# A minibinder for a DUF3887 domain-containing protein

Target, a DUF3887 domain-containing protein from the FCB group: MKQTIFLLSLFLLSIAGFSQTDCDSIPEKFFQIFEQKGSDAAIDYIYSTNKFIQANIQASLKVKTELKKIALLVGQYHGHELINKKNISKSYVQLYYLAKFDRQPLKFIFVLYKPDKIWQLQKLKFDDKVAIGFKEE

Starting binder: QDEAERLFEKELEEIEKEIEKNGDLFYGRRRFSVEYDFNSGSVEVSSEAVESSDEEKKKASEKFEEIYKKLNELLDRRLERLLAAQ

Co-folded model of the target and the binder:
């Protein structure tokens, strides 16, 4: 019993030591929803993380429309990889992701801010910057 | 609104089939950037075709741009409809 509790505690500590910041979970959930429910639902989720921006329906509809255009051109989603995490402070973080699609990758940038206890979206950007130089042949 | 969205999905599906059928035409044909910033509250968009001087690549690029134009117009019309319903 005591050995089982100790081993369980060591396992939990190992998990916590690898990636347990609340801010990292926001892009991860964005991509999970993107894969399971599509781009529109992913945008709805990420806007919902900030009560001050979620009422801006015009902006969210524009972002949804633009992401849908791009996602259809690049094909099926196959996962994501963290490229870089820039801690401006313990409360303000920029997370750079490579999103993998059939025809080319996309770069996603999430800027997150923690004013008190929870992280919220401050900026979202996606572009083809990792695909620069595909004018070959 | 429900019928308009159903029609949109049908038209979108046809464009998706055309994209898949011409999949090798879609490598790096457009540069784009979309940015939302809380401070501005606005969405900044840039999108531009990548030019080619090779005649075979130029013909493929023209086919890609034809399909992109259809997609862009369809999605922009949907956006206008959704905004009008707000």
């Amino acid at each position: 019993m005591k050995q089982t509790i100790f081993l369980l505690s060591l396992f939990l500590l190992s998990i916590a030591g690898f990636s347990q910041t609340d801010c990292d979970s926001i892009p991860e959930k964005f991509f999970q929803i993107f894969e399971q429910k599509g781009s529109d639902a992913a945008i709805d989720y990420i806007y919902s993380t900030n009560k001050f921006i979620q009422a801006n329906i015009q902006a969210s509809l524009k972002v949804k429309t633009e992401l849908k255009k791009i996602a259809l051109l690049v094909g099926q989603y196959h996962g994501h990889e963290l490229i870089n995490k820039k801690n401006i402070s313990k409360s303000y973080v920029q997370l750079y992701y490579l999103a993998k699609f059939d025809r080319q990758p996309l770069k996603f940038i999430f800027v997150l801010y923690k004013p008190d206890k929870i992280w919220q979206l401050q900026k979202l950007k996606f572009d083809d910057k990792v695909a620069i130089g595909f004018k070959e042949e | 609104q429900d019928e308009a969205e159903r029609l949109f999905e049908k038209e979108l599906e046809e464009i998706e089939k055309e994209i898949e059928k011409n999949g090798d035409l879609f490598y790096g044909r457009r540069r784009f950037s979309v940015e939302y910033d809380f401070n501005s509250g606005s969405v900044e968009v840039s999108s531009e075709a990548v030019e080619s001087s090779d005649e075979e690549k130029k013909k493929a690029s023209e086919k890609f741009e034809e399909i992109y134009k259809k997609l862009n117009e369809l999605l922009d019309r949907r956006l206008e409809r959704l905004l009008a319903a707000q």

The target site combined a helical face, running roughly from Ile53 to Leu73, with an exposed strand from Gln122 to Asp127 and loop residues including Arg103 and Asp128. The starting binder laid its first strand along the target's strand, pairing backbone to backbone, and rested its second helix on the helical face. Its first helix and the following loop reached target Leu72, Leu73 and Arg103.

All structures and outcomes here were computed, so they are predictions of binding and not measurements. Each variant was built on the current lead, initially the starting binder, and compared with it. Replaced residues always belong to the binder.

## The middle of the first strand and the second helix

Val34 to Tyr, together with Lys57 to Tyr, was predicted to bind worse. Tyr34 kept valine's contacts with target Glu66 and Phe126, reached target Val63 and hydrogen-bonded to target Tyr47. However, binder Tyr36 lost its contact with that same tyrosine, and binder Gly28 lost its hydrogen bond to target Gln104. The larger ring may have crowded its neighbours, although the replacement at 57, which had no lasting target contact, could also have contributed.

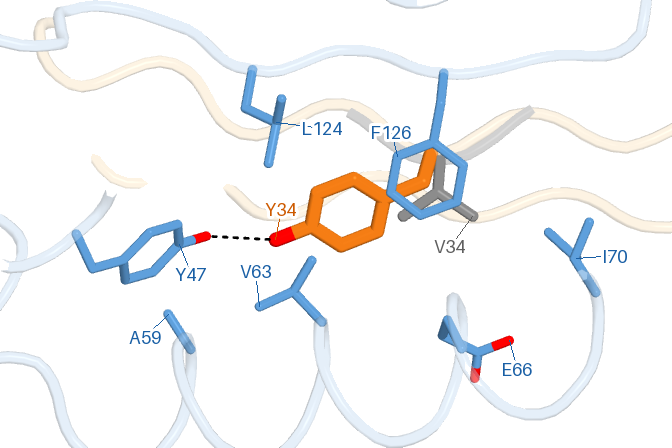
Val34 to Tyr near target Tyr47, Val63, Glu66 and Phe126, with the old side chain in gray, the new one in orange and target residues in blue. Here and below, any dashes link polar atoms that lie close in one sampled model; the text counts only contacts that most of the models share.

Asp37 to Gln with Leu75 to Tyr scored below the current lead. The neutral Gln37 gave up the salt bridge to target Lys123. Tyr75 spread beyond target Lys68 and Lys69 to Thr65 and Leu72, but binder Leu12 lost touch with that leucine, and binder Phe38 lost its backbone pairing with target Gln122. Either replacement could have been responsible.

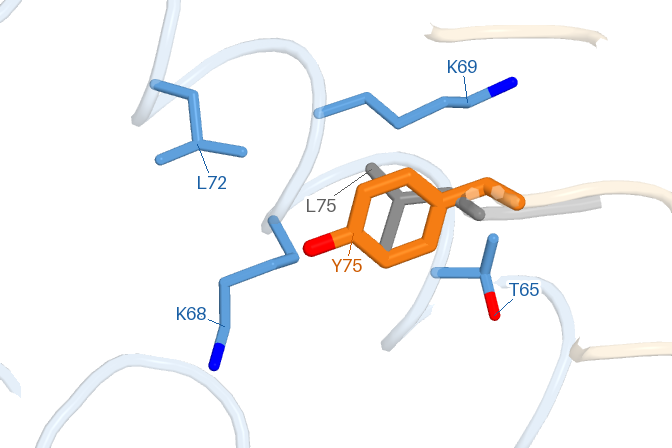
Leu75 to Tyr beside target Thr65, Lys68, Lys69 and Leu72.

## The loop after the first helix and the neighbouring strand

Tyr27 to Pro was predicted to bind better and became the current lead. Both residues lay against target Arg103, and the only added contact was between binder Asn72 and target Lys69. Proline restricts backbone rotation, so it may have held the loop in a shape suited to the target.

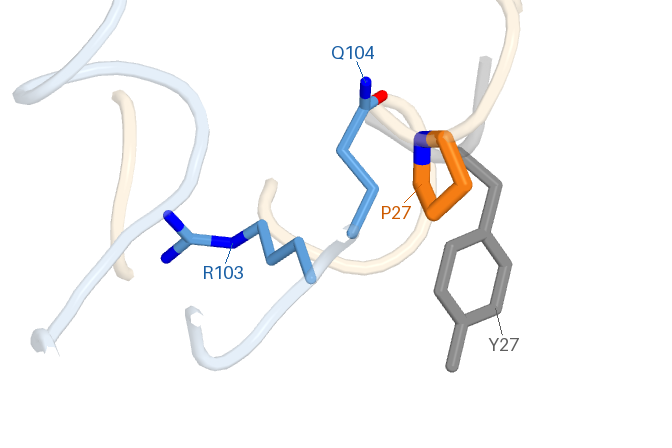
Tyr27 to Pro beside target Arg103 and Gln104.

Phe32 to Leu was expected to hurt. The phenyl ring had touched target Ile70, Leu106, Asp127 and Asp128, whereas leucine packed only against Ile70. Backbone hydrogen bonding to target Asp128 persisted, which suggested that the cost came from filling the space less completely.

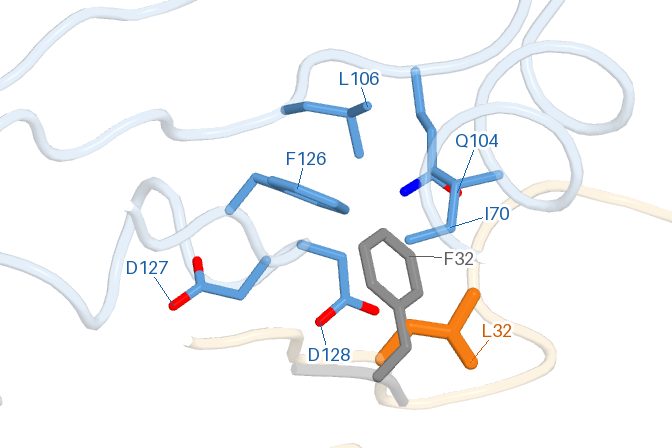
Phe32 to Leu among target Ile70, Leu106, Asp127 and Asp128.

With Pro27 to Gln, the binder scored below the current lead. Glutamine only grazed target Arg103 and Gln104, and binder Phe64 came away from target Leu73. This was consistent with a loop that benefited from proline's rigidity.

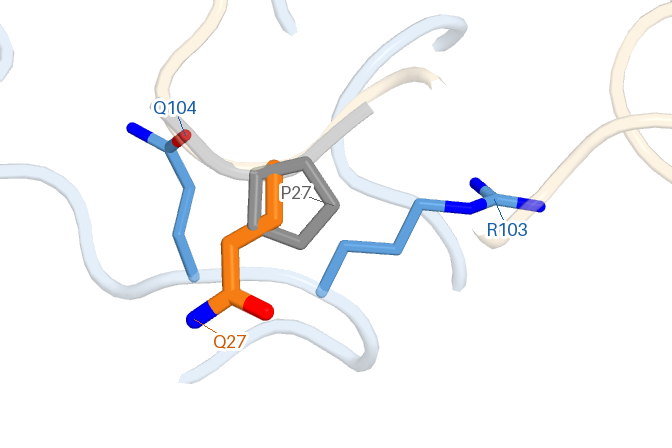
Pro27 to Gln beside target Arg103 and Gln104.

The variant combining Phe26 to Leu and Tyr36 to Arg was predicted to bind far worse. Leu26 still touched target Leu73 and Arg103. Arg36 kept the backbone pairing with target Leu124 and the contact with Ala59, but traded target Tyr47 and Ile53 for Val63. A charged side chain in this largely nonpolar patch was a plausible cause, though the two replacements were not separated.

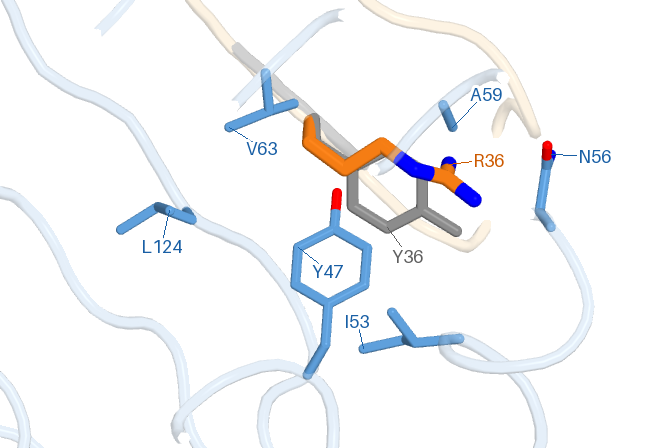
Tyr36 to Arg among target Tyr47, Ile53, Ala59, Val63 and Leu124.

Phe32 to Ala scored far below the current lead. Alanine retained backbone hydrogen bonds to target Asp128 but none of the ring's packing, even against target Ile70. From phenylalanine to leucine to alanine, predicted binding fell as the side chain shrank.

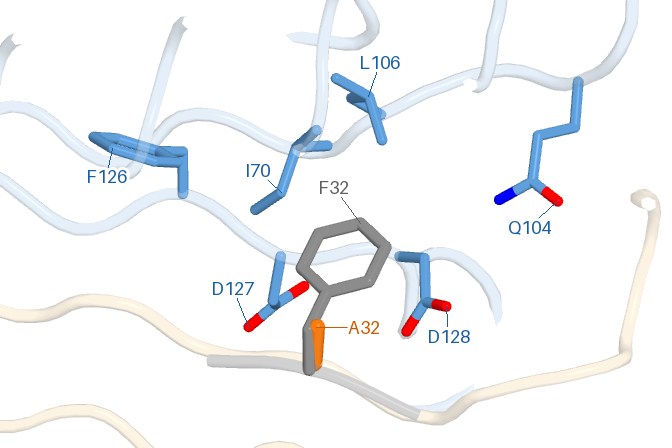
Phe32 to Ala near target Ile70, Leu106, Asp127 and Asp128.

Phe32 to Tyr and Phe38 to Asn were together expected to help, and both joined Pro27 in the current lead. Tyr32 stayed against target Ile70 and Asp128, left Leu106 and Asp127, and reached Leu73, while pairing with the backbone of Asp128. Asn38 lost target Phe52 but kept Ile53 and the backbone pairing with Gln122. Tyrosine preserved aromatic bulk and asparagine suits turns, but neither could be credited alone.

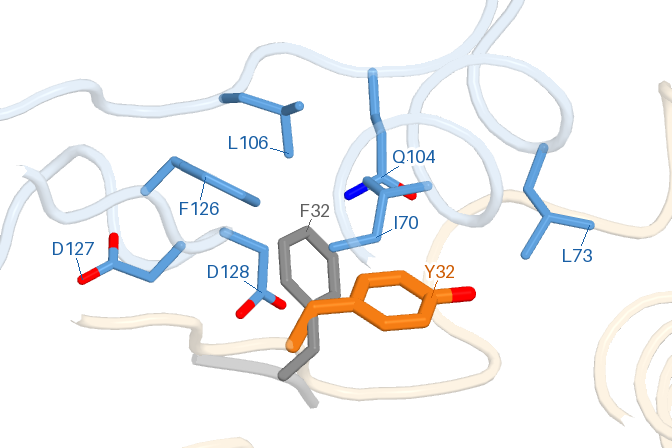
Phe32 to Tyr among target Ile70, Leu73, Leu106 and Asp128.

## Along the strand pairing

Arg31 to His with Glu44 to Lys left predicted binding about the same. Arginine had only brushed target Asp128, whereas histidine hydrogen-bonded to it and also touched target Lys129. Position 44 had no persistent target contact with either charge. The current lead was kept.

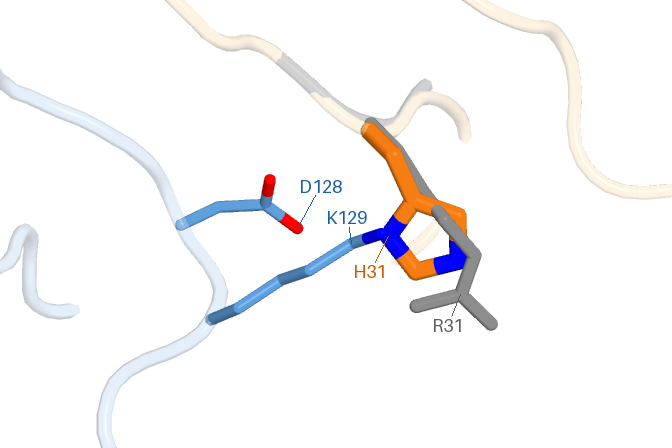
Arg31 to His beside target Asp128 and Lys129.

Tyr36 to His with Gly41 to Ser scored level with the current lead and was not adopted. His36 gave up target Ile53, kept Ala59, touched Val63 and hydrogen-bonded to Tyr47, so the smaller ring seemed to make an even exchange. Ser41 preserved glycine's backbone hydrogen bond to target Asn56.

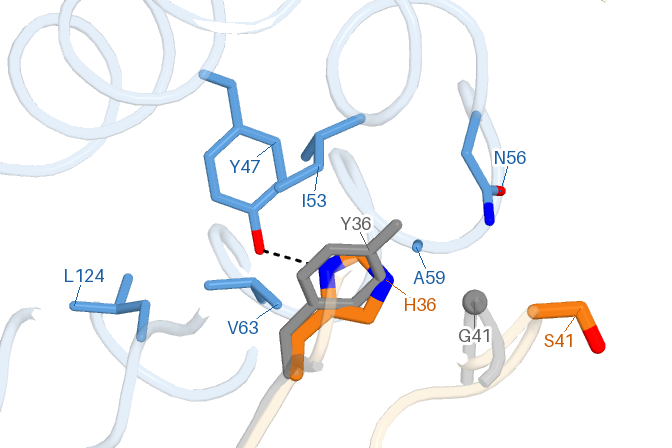
Tyr36 to His and Gly41 to Ser near target Tyr47, Ile53, Asn56, Ala59 and Val63.

When Tyr36 to His was paired with Asp37 to Val, the binder was predicted to bind worse. His36 made the same contacts as in the previous variant. Val37 still touched target Lys123 but could not form a salt bridge, and binder Gly41 lost its hydrogen bond to target Asn56. Since both variants lacking Asp37 had scored lower, its charge probably mattered, though each carried a second replacement.

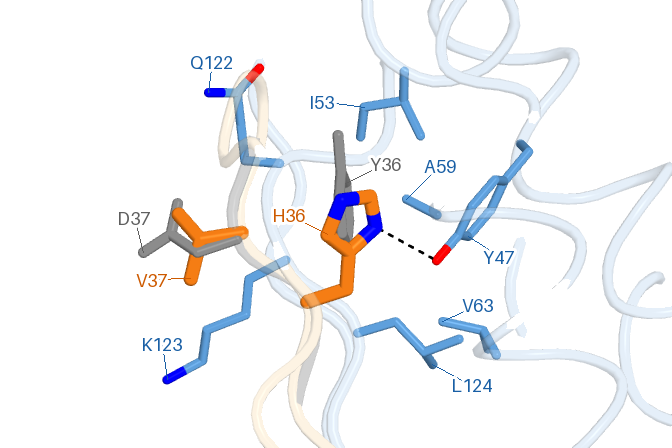
Tyr36 to His and Asp37 to Val near target Tyr47, Ala59, Val63 and Lys123.

Val34 to Ser was expected to hurt badly. Serine stayed paired with target Phe126 but no longer packed against target Glu66. Binder Asp76 lost its salt bridge to target Lys69 and binder Leu79 left target Thr65, although other helical contacts appeared around target Lys68, Lys69 and Leu72. Valine's branched, nonpolar side chain favours strands and may have helped seat the whole binder.

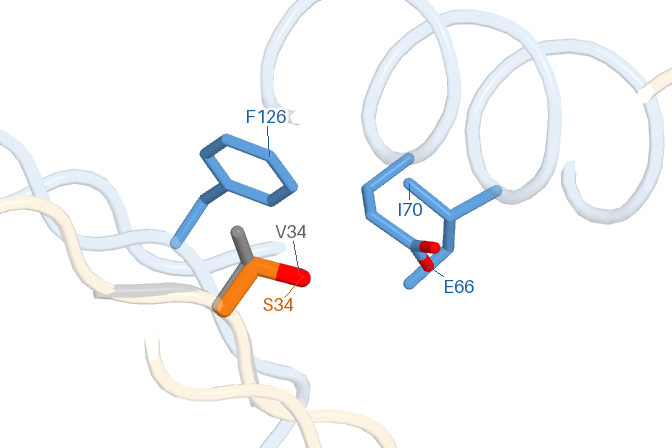
Val34 to Ser near target Glu66, Ile70 and Phe126.

On its own, Arg31 to His made no appreciable difference to predicted binding. Histidine again hydrogen-bonded to target Asp128 and touched target Lys129. A polar contact at the rim of an interface competes with water, which may explain why it added so little.

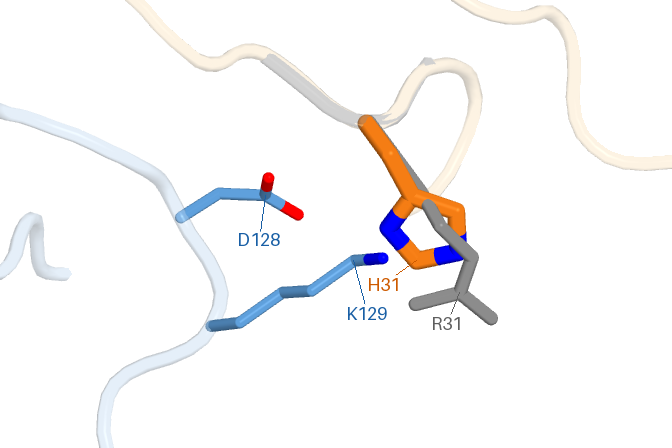
Arg31 to His next to target Asp128 and Lys129.

Arg31 to His with Ser40 to Asp also scored about even with the current lead. His31 repeated its contacts, and neither residue at 40 engaged the target consistently. Arg31 and Ser40 remained in place.

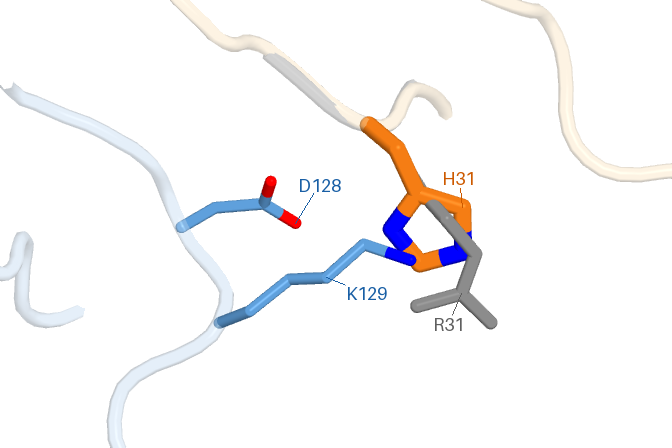
Arg31 to His with target Asp128 and Lys129 alongside.

## The flanking helices, the turn and the strand

Ile19 to Ala with Asn38 to Pro was predicted to bind much worse. Ala19 barely reached target Leu72, against which isoleucine had packed. Pro38 lost target Ile53 and the backbone pairing with Gln122, touching only Lys123. Proline has no amide hydrogen to donate, so it may have disrupted the end of the pairing, though the smaller residue at 19 could have shared the blame.

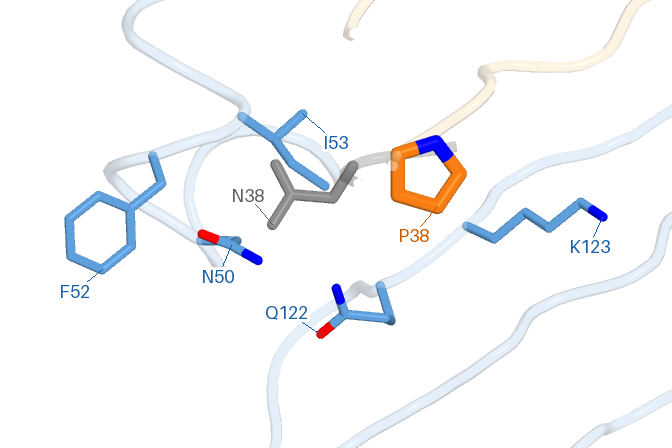
Asn38 to Pro near target Ile53, Gln122 and Lys123.

Gly23 to Ala was expected neither to help nor to hurt, and was not kept. Both residues only skimmed target Arg103. Binder Leu12 regained target Leu72 and binder Arg78 formed a salt bridge with target Asp40, without evident benefit.

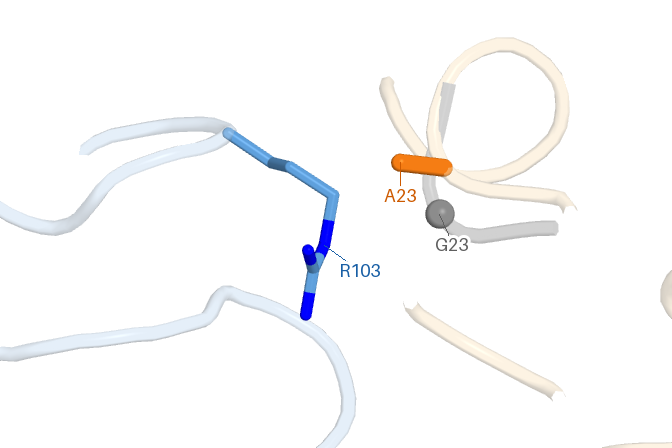
Gly23 to Ala near target Arg103.

The pairing of Tyr36 to His and Leu83 to Ile scored much like the current lead, which stayed unchanged. His36 once more exchanged target Ile53 for Tyr47 and Val63. Ile83 kept target Gln58 but lost Leu61, a change that the end of the helix appeared to tolerate.

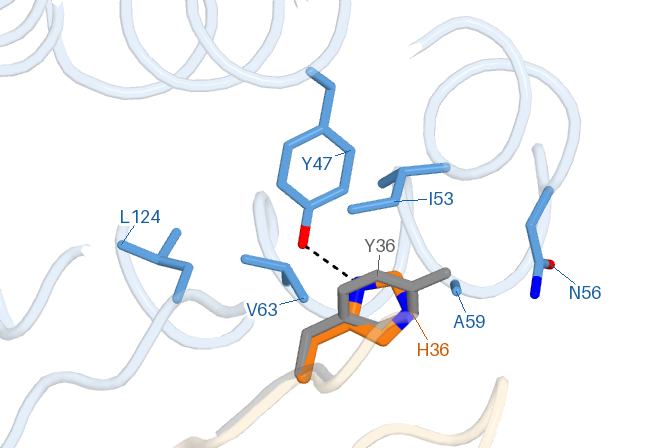
Tyr36 to His among target Tyr47, Ile53, Ala59 and Val63.

Glu35 to Val with Leu75 to Ile scored far below the current lead. Val35 still lay against target Lys123 and Lys125, but the salt bridge to Lys123 was gone. Ile75 kept target Lys68 and Lys69 and added Thr65. The missing charge was a likely cause, although isoleucine also suits helices less well than leucine, and their effects could not be separated.

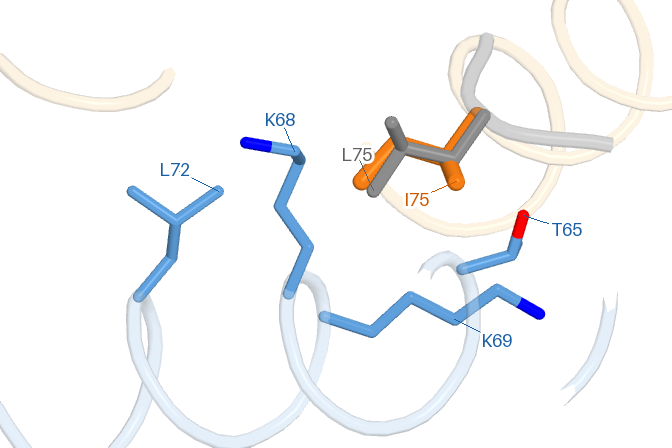
Leu75 to Ile beside target Thr65, Lys68 and Lys69.

## The whole interface

The best design carried Tyr27 to Pro, Phe32 to Tyr and Phe38 to Asn. It was predicted to bind far better than the starting binder, with a confidently modelled interface.

Final binder: QDEAERLFEKELEEIEKEIEKNGDLFPGRRRYSVEYDNNSGSVEVSSEAVESSDEEKKKASEKFEEIYKKLNELLDRRLERLLAAQ

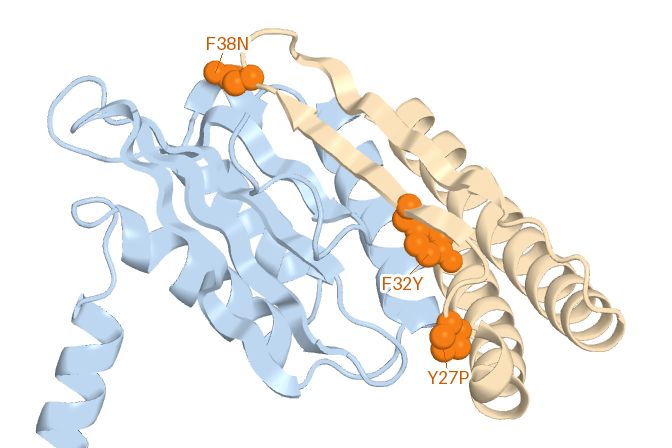
The final complex, with the target in pale blue, the binder in pale orange and the side chains that differ from the start as orange spheres.

The predictions favoured a binder strand paired with target Gln122, Leu124, Phe126 and Asp128 through binder positions 38, 36, 34 and 32. The clearest side-chain preferences were an aromatic ring at 32 against target Ile70, valine at 34 against target Glu66 and Phe126, and proline at 27 beside target Arg103. Evidence from paired replacements also favoured tyrosine or histidine at 36, acidic residues at 35 and 37 facing target Lys123, and a residue at 38 able to keep the backbone pairing. Binder Leu71, Leu75 and Leu79 covered the target's helical face, though their individual contributions were not isolated.

The predictions argued against smaller side chains at 32 and serine at 34. Less certainly, they disfavoured tyrosine at 34, arginine at 36, proline at 38, loss of either acid, trimming Ile19 or Phe26, and replacing Leu75. Extra contacts at the rim, such as those of His31, brought no predicted gain.